Scientist: The target is an EthD domain-containing protein from Coleophoma: MPATVTLIYPLPTDTNAKPFDFTYYAEKHMPMVYEYWSSVGMTGYKVTKLEADSGYSTLCTLEWESAAAFRTAHSNQDVSTKIFGDIPNFSTVSPGIFVVGEVVASK

The starting antibody Fv, numbered sequentially along its heavy (H:) and light (L:) chains, is: VH: QVQLVQSGGEVKKPGASVKVSCKASGYTLLSSAISWVRQAPGQGLEWMGWIFMSVEVANYEQKFQGRVTMTTDTSTGTAYMELRSLTSDDTAVYYCAREIQYDPSSDSSPDTYVWGQGTTVTVSS VL: DIQLTQSPDSLAVSLGERATINCKSSQSLFVERRELNYLAWYQQKPGQPPKLLIYWASNRLSGVPDRFSGSGSGTDFTLTISSLQAEDVAVYYCQQYLGYRSTFGGGTKVDIK

Folding the sequences together gives this model.
Amino acid sequence: MPATVTLIYPLPTDTNAKPFDFTYYAEKHMPMVYEYWSSVGMTGYKVTKLEADSGYSTLCTLEWESAAAFRTAHSNQDVSTKIFGDIPNFSTVSPGIFVVGEVVASK
Amino acid sequence: QVQLVQSGGEVKKPGASVKVSCKASGYTLLSSAISWVRQAPGQGLEWMGWIFMSVEVANYEQKFQGRVTMTTDTSTGTAYMELRSLTSDDTAVYYCAREIQYDPSSDSSPDTYVWGQGTTVTVSS
Amino acid sequence: DIQLTQSPDSLAVSLGERATINCKSSQSLFVERRELNYLAWYQQKPGQPPKLLIYWASNRLSGVPDRFSGSGSGTDFTLTISSLQAEDVAVYYCQQYLGYRSTFGGGTKVDIK
Repeated sequence: MPATVTLIYPLPTDTNAKPFDFTYYAEKHMPMVYEYWSSVGMTGYKVTKLEADSGYSTLCTLEWESAAAFRTAHSNQDVSTKIFGDIPNFSTVSPGIFVVGEVVASK
Repeated sequence: QVQLVQSGGEVKKPGASVKVSCKASGYTLLSSAISWVRQAPGQGLEWMGWIFMSVEVANYEQKFQGRVTMTTDTSTGTAYMELRSLTSDDTAVYYCAREIQYDPSSDSSPDTYVWGQGTTVTVSS
Repeated sequence: DIQLTQSPDSLAVSLGERATINCKSSQSLFVERRELNYLAWYQQKPGQPPKLLIYWASNRLSGVPDRFSGSGSGTDFTLTISSLQAEDVAVYYCQQYLGYRSTFGGGTKVDIK
């Protein structure tokens, strides 16, 4: 069953916090993620800048062949360390939502 | 207001496994990560790994990879750490903790960055 | 992985005097794009779990006494207790949280001379 990994970053509550760095994320981070994971079951991704009044800055969806493929890919600790260790380069906050789900319908 | 309450101490024989629980209370966000840290008698803190609660993906310290499994039960807000193939070198206090990884926007309240009370695991023949 | 080396291993200081603890990282903990150092300091008293004192190298957690201060950047960090009190007898640890795999320093025991 195809799966989606969903990450949603909230807006920081600290007025001094730097905003989510979409340029770095789109041009550096996500290409690195795709380079590591495209050969092990990641089939695509989308990065969406959310409207400010939603309370969230960023939605990232990762498309996977299956939830098992994602969990196996993540179990490569050297790769996961590089991917998730990169968060400080684009976000002051951790994801508020980080979940895996099966795709039950698409068009 | 955040508390991490761990299961009671255990005495184990070499070769056995131990599973320590860590229940979060006052913790309404299951997107948080829980770290596991151990401390052998008279020794320093040794980071073992961490797990995201809601997605149940973990990152382990190299030395424990293959021997440790971290899991969660989101319905009860509980994290688990299982350590297998115990030796006397595994005698330690095992802590669960909410560390400040990836979440610098958290408030600076002492109540946010709490550690569990610790679980003593004794491995003896 | 990022290694942290604390010095000294132990330190004896008279009441009211300054205690200085050093932590050296094998890699820079400074992230230019965020302008932050990902270094924390913990206090652990006998029989208790560790408590967070300082995050981002120099930010004191609410409720931590003013005599505790953190300084440094990049690879070299310092925890200073400006006027040691009896309740400050503890072991102090630095922690890096820049990488996905966190690490702790070896600890520094602080006693009253």

All structures and binding effects here are predictions, not measurements.

What happens with aspartate in place of H:Glu56, alanine in place of H:Val57 and asparagine in place of H:Asp107?

Colleague: This step is expected to enhance affinity and becomes the template. The pose shifts, and in CDR-H2 the backbone of H:Asp56 gains a hydrogen bond to target Arg71. H:Ala57 keeps target His74 but loses Phe98, while position H:107 has no steady contact either way. No edit can be credited alone.

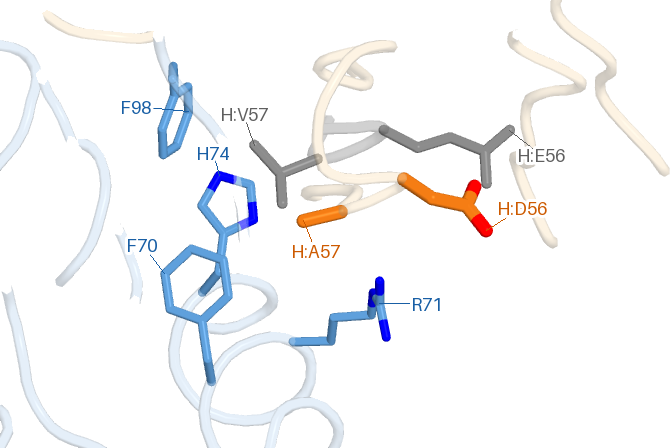
Alanine in place of H:Val57 and aspartate in place of H:Glu56 near target Arg71, His74 and Phe98, with old side chains gray, new ones orange and target residues blue. These views use one predicted model apiece and draw its polar contacts as dashes; a bond that most other predictions lack is treated as absent in the text.

Scientist: And valine in place of H:Pro104, in CDR-H3?

Colleague: It is predicted to be beneficial, so it stays. Proline grazes target Val93 and Ser94, and valine only brushes Thr92, which explains little. Elsewhere, H:Asn59 gains a hydrogen bond to target Gln77.

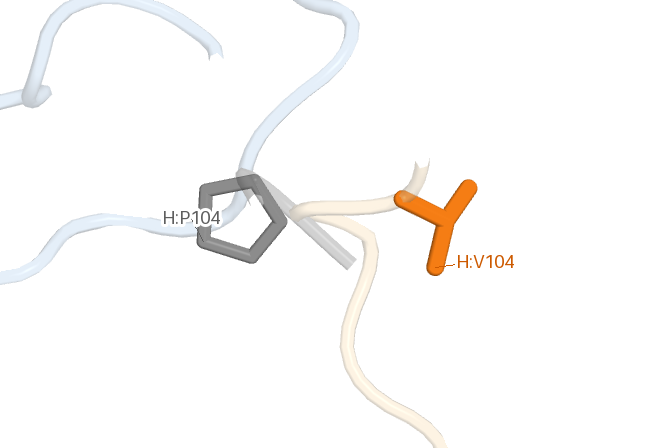
Valine in place of H:Pro104, with the old binder laid onto the new pose.

Scientist: What about tryptophan in place of H:Phe52, valine in place of H:Ala57 and leucine in place of L:Gly99?

Colleague: This design is predicted to bind more tightly and is carried forward. H:Val57 reaches target Phe70 and Arg71 as well as His74, perhaps filling space beside that helix. H:Trp52 keeps target Phe98 but gives up His74 and Phe84, and L:Leu99 hardly meets the target.

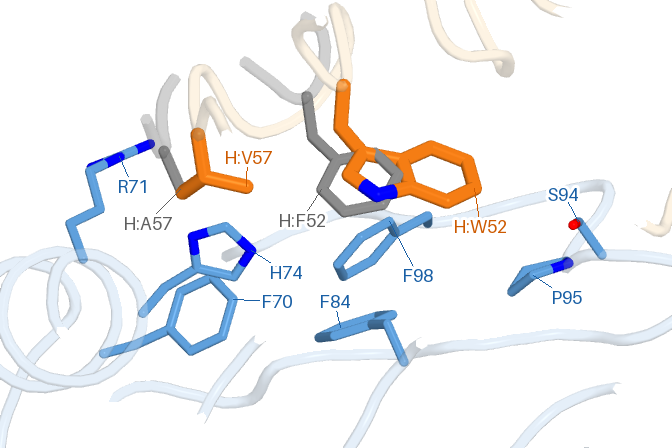
Valine in place of H:Ala57 and tryptophan in place of H:Phe52, with target Phe70, Arg71, His74 and Phe98.

Scientist: Next, tyrosine in place of H:Asn59, leucine in place of H:Tyr102 and glutamine in place of L:Tyr100?

Colleague: They are expected to reduce affinity sharply, so the template stands. H:Tyr59 loses asparagine's hydrogen bonds to target Gln77 and Thr81. H:Leu102 leaves target Ile87 and Pro88, and L:Gln100 loses a hydrogen bond to His74. Any of these losses could matter.

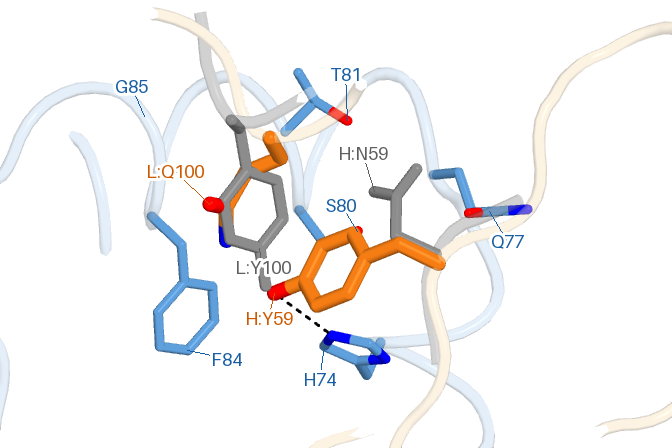
Glutamine in place of L:Tyr100 and tyrosine in place of H:Asn59, with target His74, Gln77, Thr81 and Phe84.

Scientist: How do arginine in place of H:Trp52, serine in place of H:Tyr102 and leucine in place of H:Asp103 fare?

Colleague: They are predicted to be strongly deleterious and are dropped. Both CDR-H3 positions lose steady contact, giving up target Ile87, Pro88, Val93 and Ser94. H:Arg52 still lies against target Phe98, but a charge probably suits that nonpolar patch poorly.

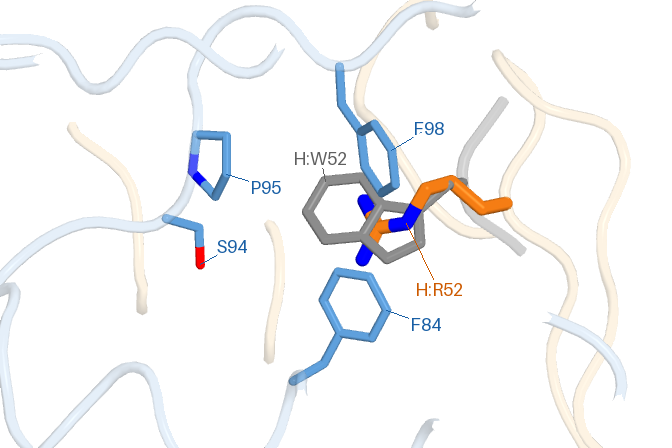
Arginine in place of H:Trp52, with target Phe84, Pro95 and Phe98.

Scientist: Suppose we have tyrosine in place of H:Val55, leucine in place of H:Tyr102 and tyrosine in place of H:Ser105?

Colleague: That design is predicted to bind much more weakly and is set aside. The pose shifts. H:Val55 fits against target Phe98, Val99 and Val100 with a backbone hydrogen bond to Arg71; tyrosine, possibly too bulky, keeps only Phe98. H:Tyr105 loses a backbone bond to target Thr13, and H:Leu102 again leaves Ile87 and Pro88.

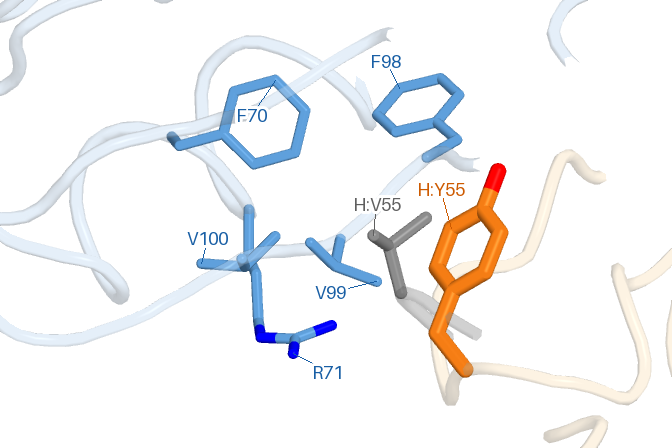
Tyrosine in place of H:Val55, with target Arg71, Phe98, Val99 and Val100.

Scientist: What of serine in place of H:Asp56, proline in place of both H:Val104 and H:Ser108, and lysine in place of L:Arg33?

Colleague: Together they are expected to enhance affinity, giving a new template. H:Pro104 now rests on target Gly96, while H:Asp103 and H:Ser106 gain hydrogen bonds to the backbone of target Ser94 and Thr13. The prolines may stiffen CDR-H3 usefully, though H:Pro108 makes no steady contact. L:Lys33 keeps the salt bridge to target Asp21 but loses Tyr24.

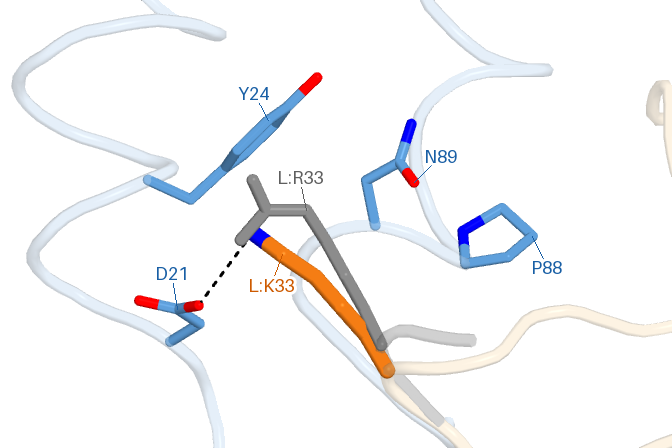
Lysine in place of L:Arg33, with target Asp21, Tyr24 and Asn89.

Scientist: And alanine in place of H:Ser106, glutamine in place of L:Glu35 and arginine in place of L:Tyr38?

Colleague: A large reduction in affinity is expected, so none is kept. Without a hydroxyl, H:Ala106 loses the hydrogen bonds to the backbone of target Thr13 and Asp14. Uncharged L:Gln35 forfeits the salt bridge to target Lys18. L:Arg38 still meets target Pro88, as tyrosine does.

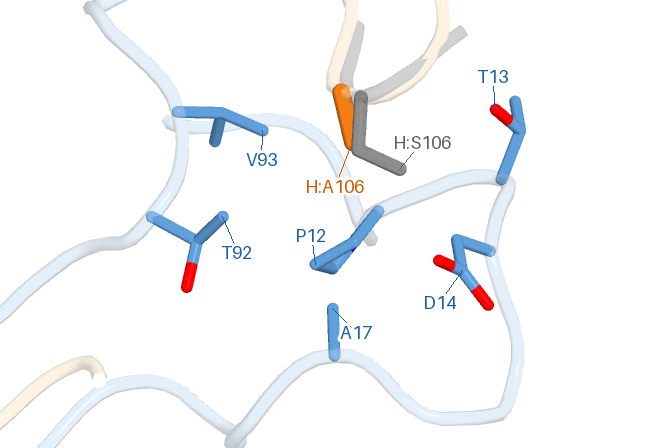
Alanine in place of H:Ser106, with target Pro12, Thr13 and Asp14.

Scientist: Take phenylalanine in place of H:Trp52, arginine in place of L:Lys33, serine in place of L:Arg34 and proline in place of L:Leu99.

Colleague: This step is predicted to be highly deleterious and is discarded. L:Arg34 hydrogen-bonds to target Thr92 and the backbone of Lys18, Pro19 and Pro88, and lies along Phe90 and Ser91. Serine is too short to do this, which is probably the main cost. H:Phe52 and L:Arg33 keep their partners, and L:Pro99 gains target Ile87 and Pro88.

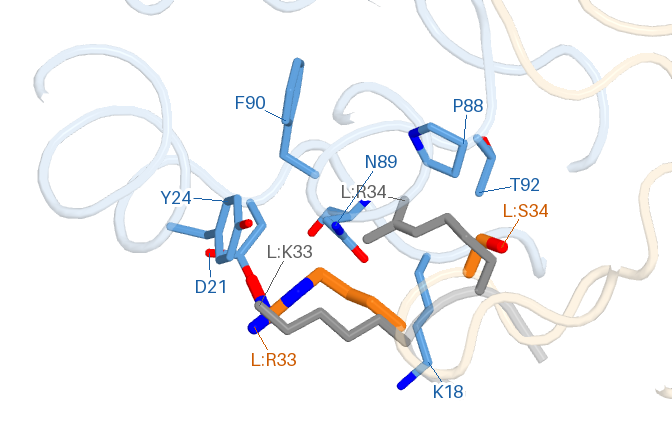
Arginine in place of L:Lys33 and serine in place of L:Arg34, with target Lys18, Asp21, Pro88 and Thr92.

Scientist: What follows from tyrosine in place of H:Ser54, asparagine in place of H:Gln101 and alanine in place of L:Leu36?

Colleague: Far weaker binding is predicted, and the template holds. The complex cannot be placed reliably, so the new contacts are unknown. In the template, H:Ser54 hydrogen-bonds to the backbone of target Phe98, and H:Gln101 bonds through its own backbone to Ser94. A tyrosine might crowd the Phe98 strand, but that is conjecture.

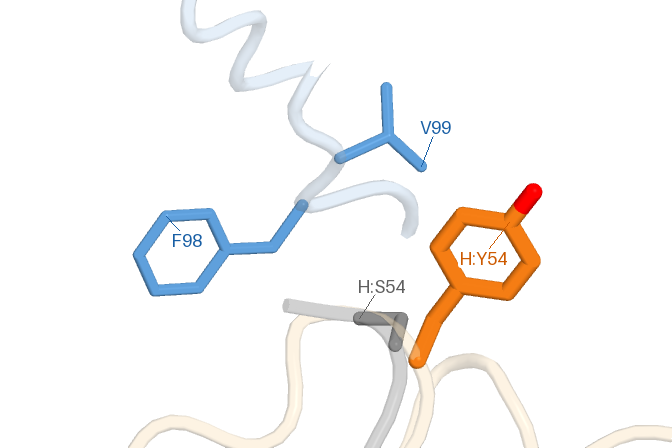
Tyrosine in place of H:Ser54, with target Phe98 and Val99.

Scientist: How about threonine in place of L:Arg34, aspartate in place of L:Glu35 and tyrosine in place of L:Leu99?

Colleague: These are expected to reduce affinity greatly and are not adopted. L:Thr34 touches target Pro88 and Thr92 but makes none of arginine's hydrogen bonds. L:Asp35 keeps the charge yet loses the salt bridge to target Lys18, suggesting that reach matters in CDR-L1. L:Tyr99 gains target Gly85.

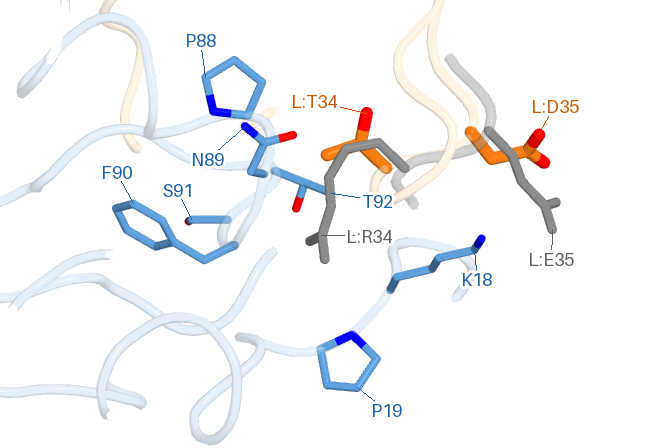
Threonine in place of L:Arg34 and aspartate in place of L:Glu35, with target Lys18, Pro88 and Thr92.

Scientist: And threonine in place of H:Ile100 alone?

Colleague: It is predicted to be neutral, so isoleucine stays. Neither residue steadily contacts the target. A hydrogen bond from the H:Ala58 backbone to target His74 disappears, apparently at little cost.

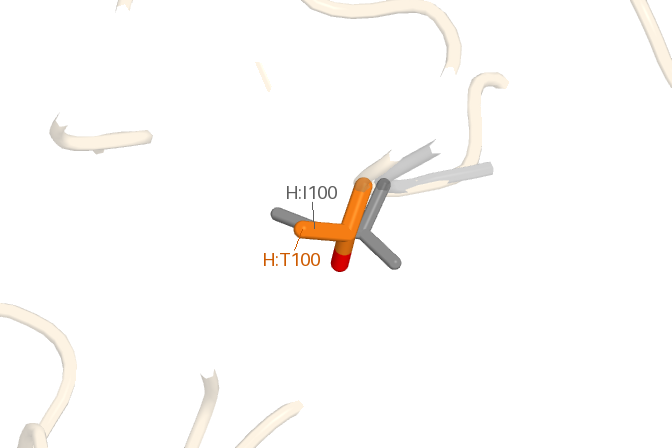
Threonine in place of H:Ile100, with no target residue close enough to show.

Scientist: What about aspartate in place of H:Ser56 and phenylalanine in place of H:Tyr102?

Colleague: The pair is predicted to be beneficial and enters the template. Before and after, these positions only skim target Arg71 and Ser94 respectively, so the contacts don't explain the gain. Aspartate may complement the arginine's charge, though the reverse edit also belongs to a favorable step. The hydroxyl at H:102 seems dispensable.

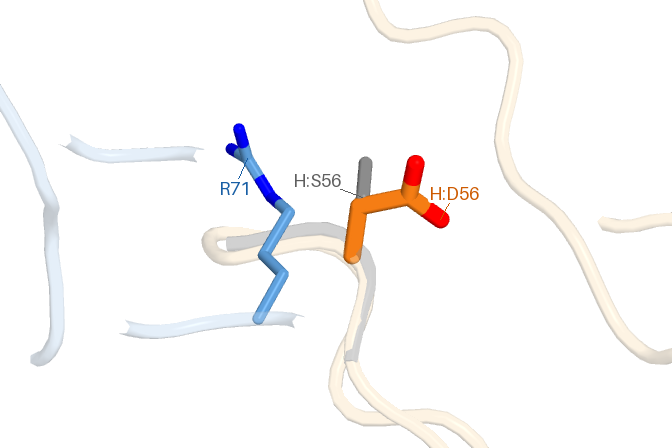
Aspartate in place of H:Ser56, with target Arg71.

Scientist: Consider histidine in place of H:Asn59, asparagine in place of H:Ser105 and serine in place of L:Tyr100.

Colleague: This design is predicted to bind more weakly and is left behind. H:His59 preserves the hydrogen bond to target Thr81, so the cost may lie elsewhere. H:Asn105 loses the backbone bonds to target Thr13, and the small L:Ser100 keeps Phe84 but loses Ile87 and a hydrogen bond to Ser94.

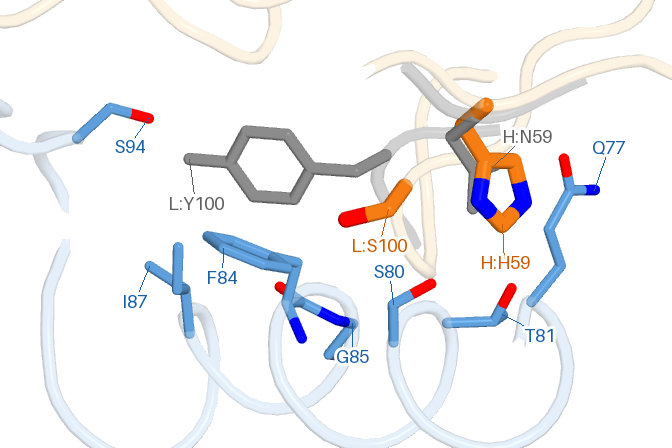
Serine in place of L:Tyr100 and histidine in place of H:Asn59, with target Thr81, Phe84, Ile87 and Ser94.

Scientist: And glutamine in place of H:Leu30 with isoleucine in place of L:Leu36?

Colleague: Affinity is expected to stay about the same, as does the template. H:Gln30 adds contact with target Val99 and keeps the backbone-to-backbone bond to Phe98, which needs no particular side chain. Either residue at L:36 only grazes target Thr92.

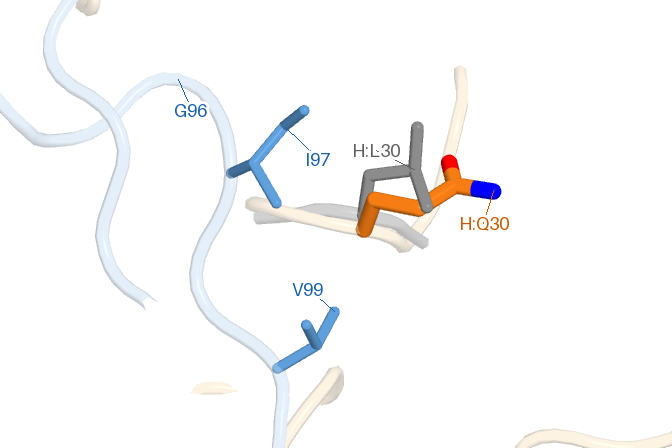
Glutamine in place of H:Leu30, with target Gly96, Ile97 and Val99.

Scientist: What about histidine in place of both H:Ala58 and H:Asn59, methionine in place of H:Ser105 and glutamine in place of H:Ser106?

Colleague: They are predicted to be deleterious and are not retained. Replacing the serines removes their hydrogen bonds to target Thr13 and Asp14, and H:Gln106 lies against Ala17 and Thr92 instead. H:His59 lacks the bond to target Thr81 this time, while position H:58 stays peripheral.

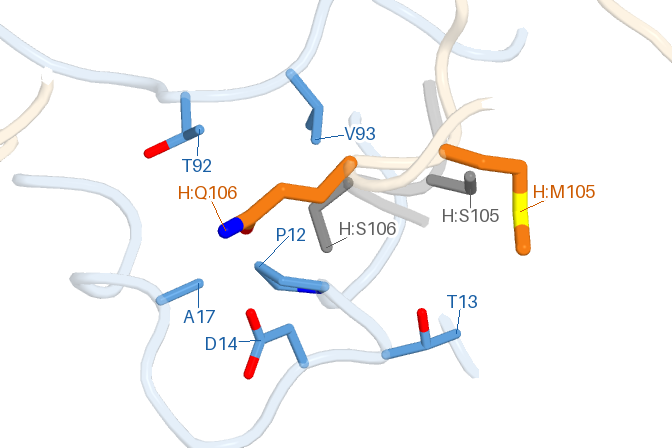
Glutamine in place of H:Ser106 and methionine in place of H:Ser105, with target Thr13, Asp14, Ala17 and Thr92.

Scientist: Which design is best overall?

Colleague: The template that gains H:Asp56 and H:Phe102 together. It also carries H:Trp52, H:Asn107, H:Pro108, L:Lys33 and L:Leu99, and is predicted to bind far more tightly than the start, with a confidently modelled interface: VH: QVQLVQSGGEVKKPGASVKVSCKASGYTLLSSAISWVRQAPGQGLEWMGWIWMSVDVANYEQKFQGRVTMTTDTSTGTAYMELRSLTSDDTAVYYCAREIQFDPSSNPSPDTYVWGQGTTVTVSS VL: DIQLTQSPDSLAVSLGERATINCKSSQSLFVEKRELNYLAWYQQKPGQPPKLLIYWASNRLSGVPDRFSGSGSGTDFTLTISSLQAEDVAVYYCQQYLLYRSTFGGGTKVDIK

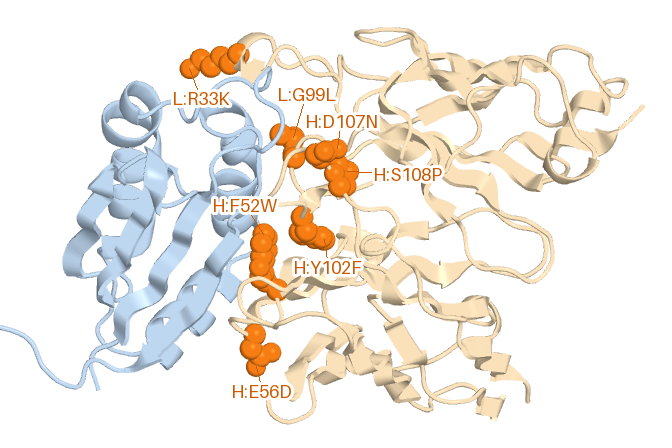
The final complex, with the target pale blue, the binder pale orange and side chains that differ from the start as orange spheres.

Scientist: So what does this target want from a binder?

Colleague: The predictions favor an aromatic H:52 and compact valines at H:55 and H:57 against target Phe98 and the helix bearing His74. They favor small hydrogen-bonding residues: H:Ser54 at the target's Phe98 backbone, H:Asn59 at Thr81, and H:Ser105 and H:Ser106 at Thr13 and Asp14. Long, charged L:Arg34 and L:Glu35 suit the target loops around Lys18 and Pro88, L:Tyr100 covers Phe84 and Ile87, and H:102 does best with an aromatic ring.

They disfavor shortening L:34 or L:35, adding bulk at H:54, H:55 or H:105, placing charge at H:52, and removing the rings at H:102 or L:100. Most of these edits come in groups, so each individual preference remains an inference.